Side-chain changes in a minibinder against the Tol-pal system-associated acyl-CoA thioesterase

Target sequence: MTHKHQVDYRVYYEDTDAGGIVYHANYLRFAERARTEWLRDLGFNQSDLRKQNVLFVVRHITVDYKKPAMLDDVLNVVTTLDKIAGSSMVLTQNVMKNDEVAAHLSVAIVCINLEWKPVRIPDSIRKKLDK

Starting binder, 84 residues: GDDDDDDDDGFDVVVAVIIDYPDGSFEVVGVRVFPADVSREEITDAIVELFEKADPRPPGEDDVTVEVVVFFPAADFEAFLKRR

The target is the Tol-pal system-associated acyl-CoA thioesterase from Pseudomonadota. The site spans an exposed strand edge around R59 to V63, a neighboring helix carrying H24, A25, L28, R29 and E32, and a loop bearing W116. The binder's third strand pairs with that edge through the backbones of V66, V68 and V70, while its first helix lies against the target helix. Binder F11, V13, V38, I43 and F72 gather around target W116.

Every structure here is computed, and every gain, loss or tie is an estimate rather than a measurement. Mutations are always in the binder, and each mutant is built on, and compared with, the best design so far.

The D62E/E67Q/F72M mutant is predicted to bind less avidly than the starting design. It yields no reliable model of the complex, so only the old contacts can guide us. Binder D62 hardly reaches the target, but E67 hydrogen-bonds to target H60, and F72 sits against a hydrophobic patch of target V57, V110, I112 and W116. Disturbing either could be costly.

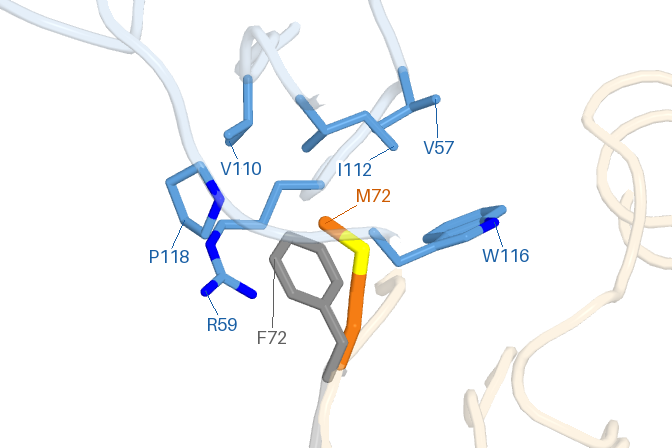
F72M near target V57, V110, I112 and W116, with the old side chain in gray, the new one in orange and target residues in blue. In every panel, a dashed line is a polar contact in that particular model; the description keeps to bonds found in a majority of the models.

V68S/F72I appears detrimental to predicted binding. Again the binder cannot be placed with any certainty. Its V68 normally meets target I61 through both backbone and side chain. Serine is less hydrophobic and less suited to a strand, and isoleucine is shorter than phenylalanine, so both anchors may suffer.

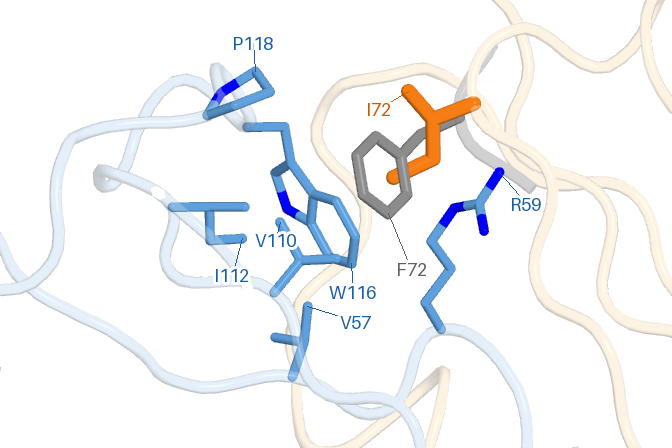
F72I with target V57, V110, I112 and W116.

D62P/F72P is predicted to disfavor binding. Binder position 62 stays peripheral, while P72 lets go of the hydrophobic patch and only grazes target W116. The binder also loses hydrogen bonds from V38 to target W116 and from T65 to target D64. New contacts, including binder V70 against target W116, apparently do not make up for this.

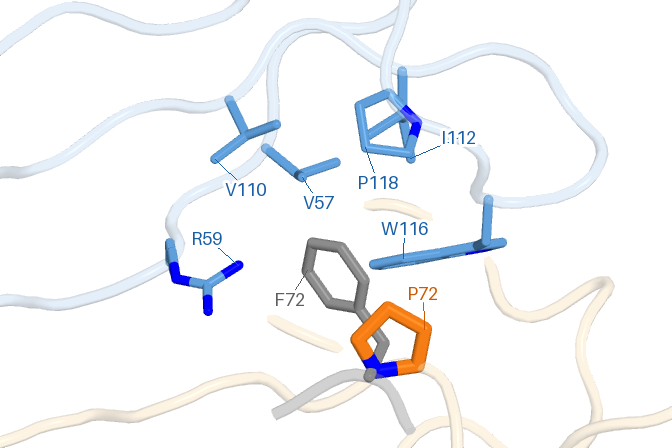
F72P with target V57, V110, I112 and W116.

After D45Q/V48Y, the binder is predicted to bind tighter. Q45 gives up the salt bridge to target R29, but where V48 only brushed target A25 and R29, Y48 lies against L28 and R29. A ring can cover both a leucine and the aliphatic stem of an arginine, a plausible source of the gain, though neither mutation is tested alone. Binder R40 also reaches target L55, and E67 reaches target T62. Both mutations are carried forward.

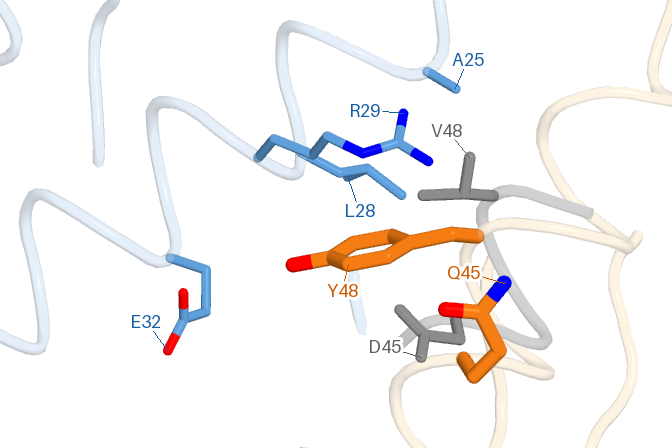
V48Y and D45Q with target A25, L28, R29 and E32.

Incorporating F51H/V66I/F72M is expected to leave affinity about the same. H51 keeps most of the phenylalanine's contacts around target H24, A25 and L28, loses V63, and adds a hydrogen bond to target Y65, which binder I66 now touches too. Meanwhile M72 retains only W116 from the target's hydrophobic patch. Gains and losses may be cancelling, and the mutant is not kept.

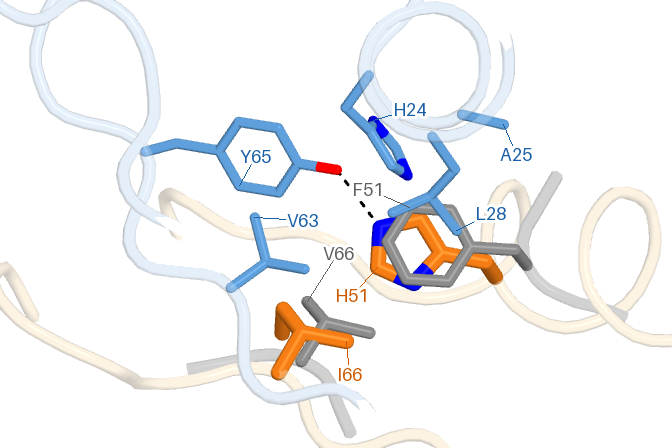
F51H and V66I with target H24, A25, L28, V63 and Y65.

With E67M/F72T, the result is a far looser predicted binder than the best design so far. M67 rests against target H60 without the glutamate's hydrogen bond, and the small, polar T72 scarcely reaches target W116. Binder T65 and V68 also lose contacts with target D64 and I61, suggesting a weaker grip along the strand.

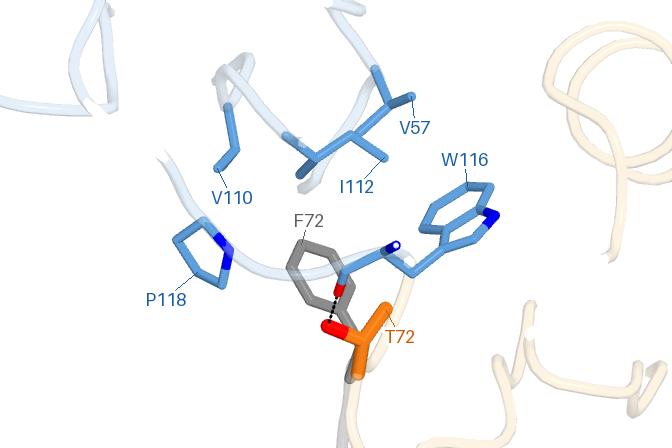
F72T with target V57, V110, I112 and W116.

The F11I/E52D/F72M mutant is expected to bind less avidly than the best design so far. Neither I11 nor M72 keeps a lasting contact, and the shorter D52 only skims target A25, where the glutamate rested. F11 was already marginal in this design, so the vacated hydrophobic patch looks like the larger loss.

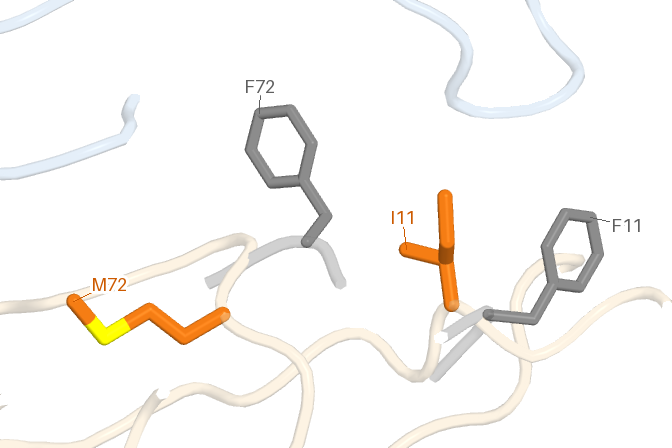
F72M and F11I, with the old binder laid onto the new pose and no target residue close enough to draw.

I43W/V69L appears unfavorable for predicted binding. W43 reaches target V57 and V58 as well as W116, and L69 still touches target H60. However, binder R40 loses target L55 and V57, and the backbone hydrogen bond to target W116 shifts from binder V38 to A36. The bulky indole may gain its contacts by displacing its neighbors.

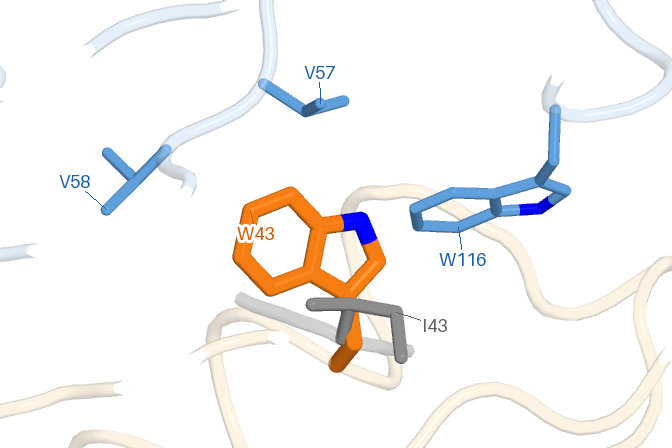
I43W with target V57, V58 and W116.

Y48W/V70Y is predicted to strongly disfavor binding. No dependable complex emerges. Both mutations enlarge residues already in contact, Y48 with target L28 and R29, and V70 with target V58 and R59. Crowding is a reasonable guess, but there are no new contacts to confirm it.

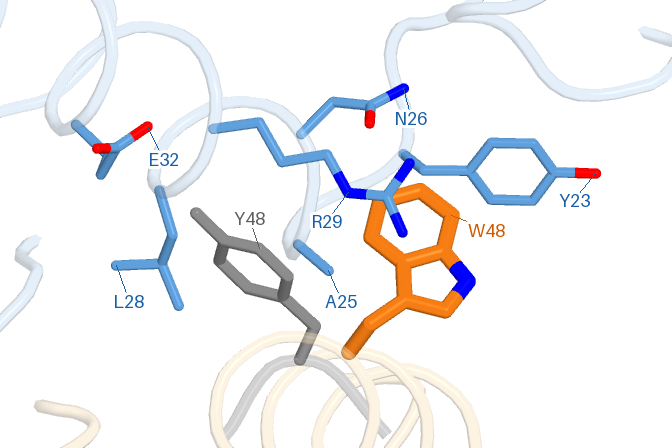
Y48W with target Y23, A25, L28, R29 and E32.

After T65G/E67A, the binder is expected to bind more loosely. The trimmed side chains can no longer hydrogen-bond to target D64 and H60 or lie against target T62, and binder V68 loses its side-chain contact with target I61. Glycine probably loosens the strand too. Backbone pairing seems to need support from the side chains.

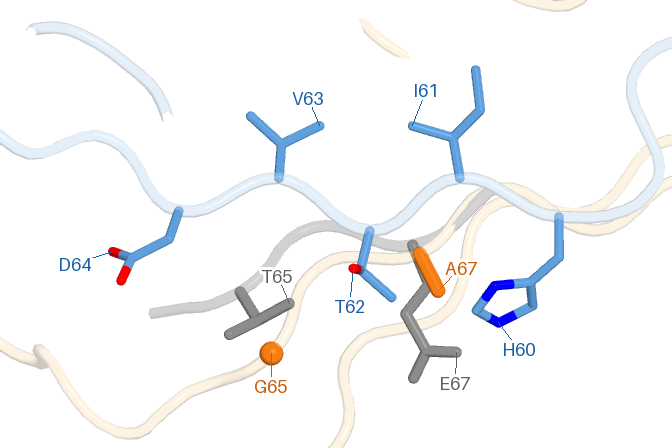
E67A and T65G with target H60, I61, T62, V63 and D64.

Incorporating F51L/V70Y is expected to reduce affinity sharply. Where F51 touched target H24, A25, L28, V63 and Y65, L51 keeps only A25 and also loses its backbone hydrogen bond to H24. Y70 preserves the valine's contacts, but binder V38 comes away from target W116. The missing ring at 51 is the most visible loss, though the tyrosine may also shift the binder.

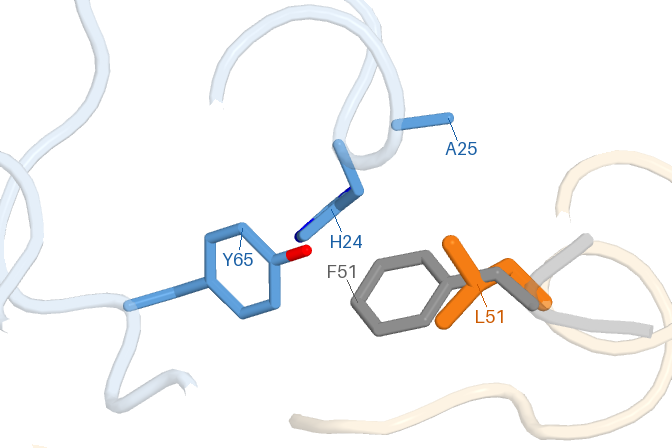
F51L with target H24, A25 and Y65, the old binder laid onto the new pose.

With E67L/V69Q/F72I, we get a much looser predicted binder than the best design so far. Q69 takes over hydrogen bonding to target H60 from binder position 67, and binder D76 gains a salt bridge to target R59. But L67 loses target T62, and I72 touches only W116 of the hydrophobic patch. The new polar contacts seem a poor trade.

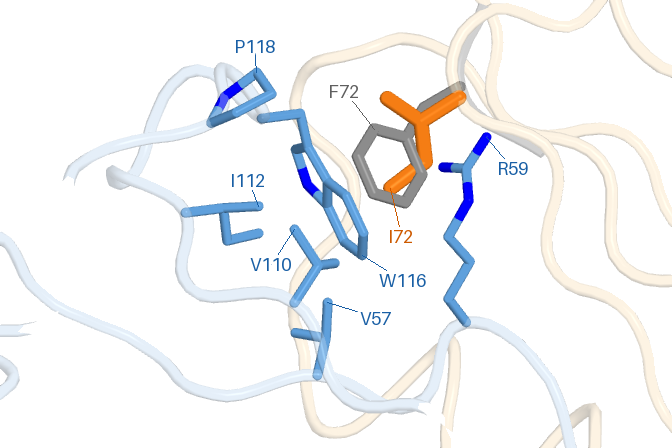
F72I with target V57, V110, I112 and W116.

The R40T/I47M/T65N mutant is predicted to bind less avidly than the best design so far. The long R40 forms a salt bridge with target E32 and a hydrogen bond to the backbone of target F56. T40 makes neither, although it finds target R50 and W116. M47 keeps target V58, while N65 loses the hydrogen bond to target D64. Those missing polar links are the likeliest explanation.

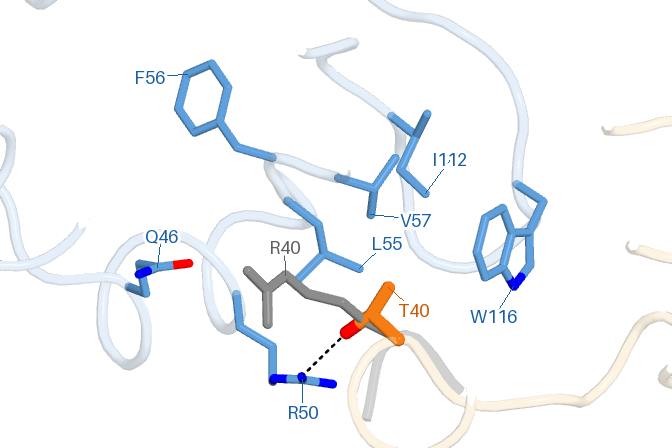
R40T with target R50, L55, F56, V57 and W116.

V13T/A36M/E41M appears detrimental in the prediction. Threonine resembles valine in shape but is more polar, and T13 no longer holds target W116. M36 makes little more of that tryptophan than alanine did, and M41 cannot form the glutamate's salt bridge to target R50. Binder F51 and F72 also lose target V63 and V110, respectively, so the cost may be spread out.

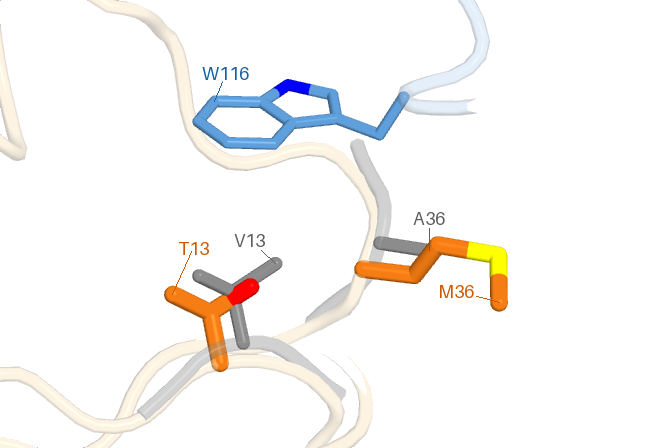
V13T and A36M with target W116.

F51L/E67L/V70Q is predicted to disfavor binding by a wide margin. L51 stays on the target helix but misses target V63 and Y65, and L67 loses the hydrogen bond to target H60. Q70 keeps the strand pairing and adds a hydrogen bond to the backbone of target V58, yet binder R40 pulls away from target L55, F56 and V57. Any of the three mutations could contribute.

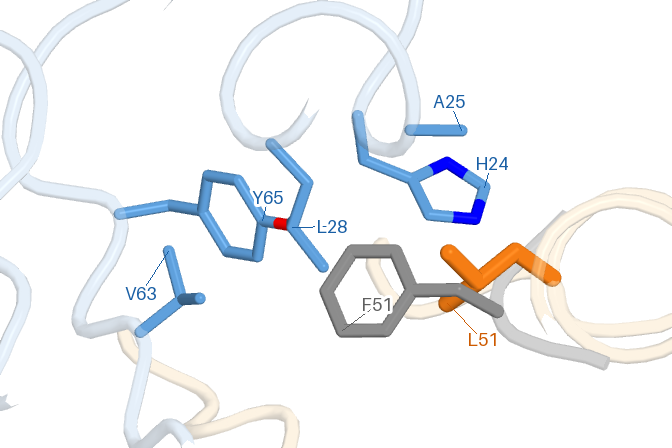
F51L with target H24, A25, L28, V63 and Y65.

After E41N/V69I, the binder is predicted to bind about as before. I69 sits against target H60 much as valine did, and both are beta-branched residues that suit a strand. N41 drops the salt bridge to target R50, which suggests that this link is dispensable. The mutant is not carried forward.

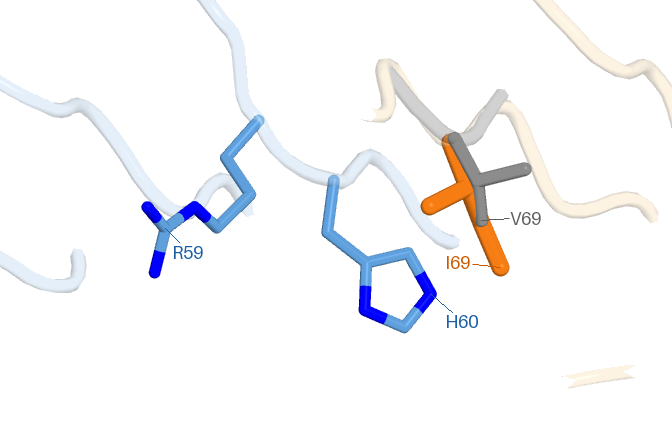
V69I with target R59 and H60.

Incorporating F11D/Y48P/E52D is not expected to alter affinity appreciably. That is surprising, since proline fits poorly within a helix and P48 keeps target R29 but loses L28. D11 makes no lasting contact, and binder R40 swaps its salt bridge to target E32 for a hydrogen bond to target Q46. A new salt bridge from D52 to target R29 may compensate, but the contacts do not fully explain the tie. These mutations are not kept.

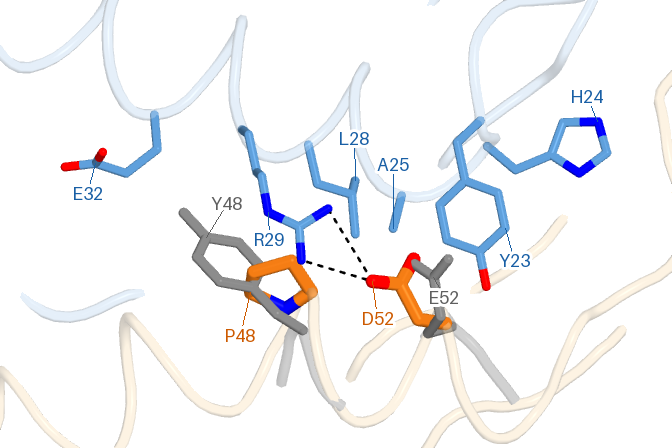
Y48P and E52D with target Y23, H24, A25, L28, R29 and E32.

With Y48F/E52D/V66I, the predicted binder is about as tight as the best design so far. F48 covers target L28 and R29 just as tyrosine does, so the hydroxyl seems unnecessary. D52 only grazes target H24 and A25, and I66 keeps its backbone pairing with target V63 without adding a contact. This mutant is also set aside.

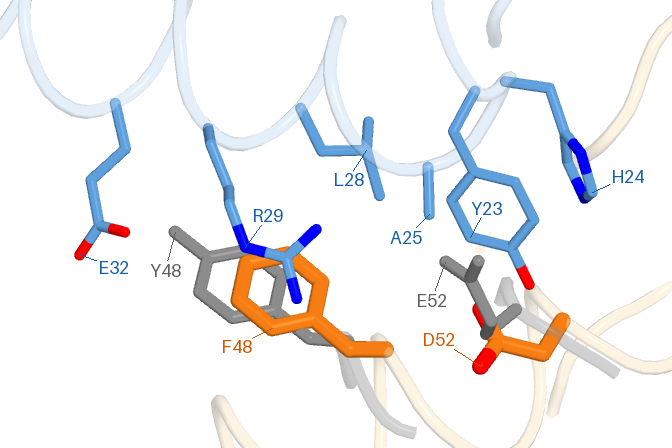
Y48F and E52D with target Y23, H24, A25, L28, R29 and E32.

The V13I/F51H/V66I mutant is predicted to bind more avidly than the best design so far. I13 stays against target W116 with a slightly larger hydrophobic side chain. H51 again offers a flat ring to target H24, A25 and L28 while hydrogen-bonding to target Y65, which binder I66 also touches. F51H/V66I only tied when paired with F72M, so the difference could come from keeping F72, adding I13, or both. All three mutations are kept.

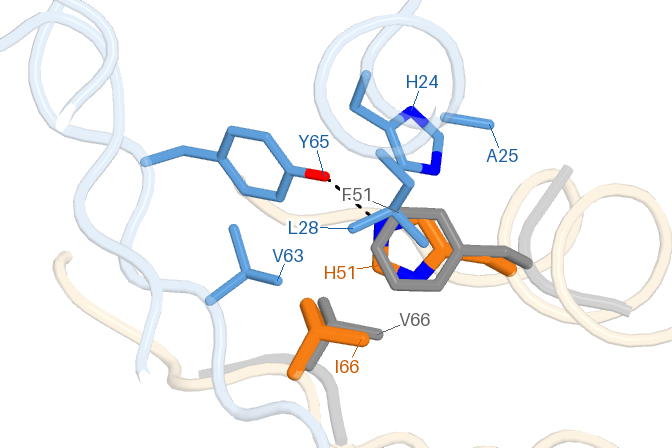
F51H and V66I with target H24, A25, L28, V63 and Y65.

The best design overall carries V13I/D45Q/V48Y/F51H/V66I. It is predicted to bind far better than the starting design, and its interface is modelled with confidence.

Final binder: GDDDDDDDDGFDIVVAVIIDYPDGSFEVVGVRVFPADVSREEITQAIYELHEKADPRPPGEDDVTIEVVVFFPAADFEAFLKRR

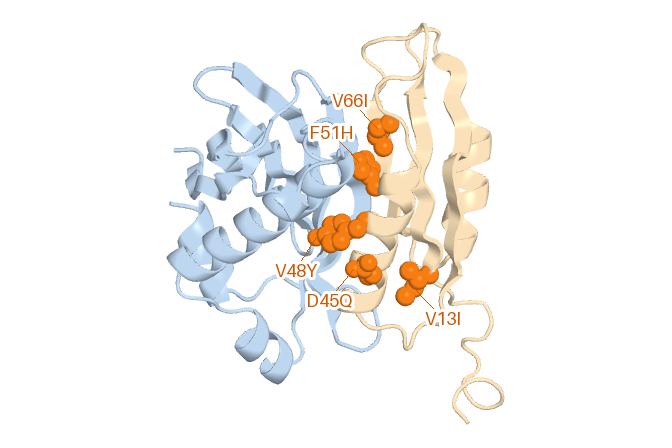
The whole final complex, with the target in pale blue, the binder in pale orange and side chains that differ from the start as orange spheres.

Since mutations were always combined, the preferences at single positions are inferences. Along the target's strand edge, the predictions favor backbone pairing through binder positions 66, 68 and 70, with beta-branched hydrophobic side chains there and at 69. They also favor binder T65 and E67 as hydrogen-bond partners for target D64 and H60. Every mutant replacing T65, E67, V68 or V70 is predicted to be weaker.

Around target W116, the predictions favor phenylalanine at binder position 72, where it also reaches target V57, V110 and I112. No replacement tried covers that patch or belongs to an improved mutant. Moderately sized hydrophobic residues at binder 13 and 43 complete the cluster, and binder R40 ties into target F56 and E32 nearby.

On the target helix, the predictions favor a ring at binder 51, with histidine able to hydrogen-bond to target Y65. Tyrosine or phenylalanine suits binder 48 over target L28 and R29, although the proline mutant suggests that a ring of this kind is not indispensable. The salt bridges from binder 41 and 45 look expendable. The changes to avoid, on these predictions, are giving up F72, putting leucine at 51, trimming the strand's polar side chains, and adding bulk such as tryptophan at 43 or 48 or tyrosine at 70.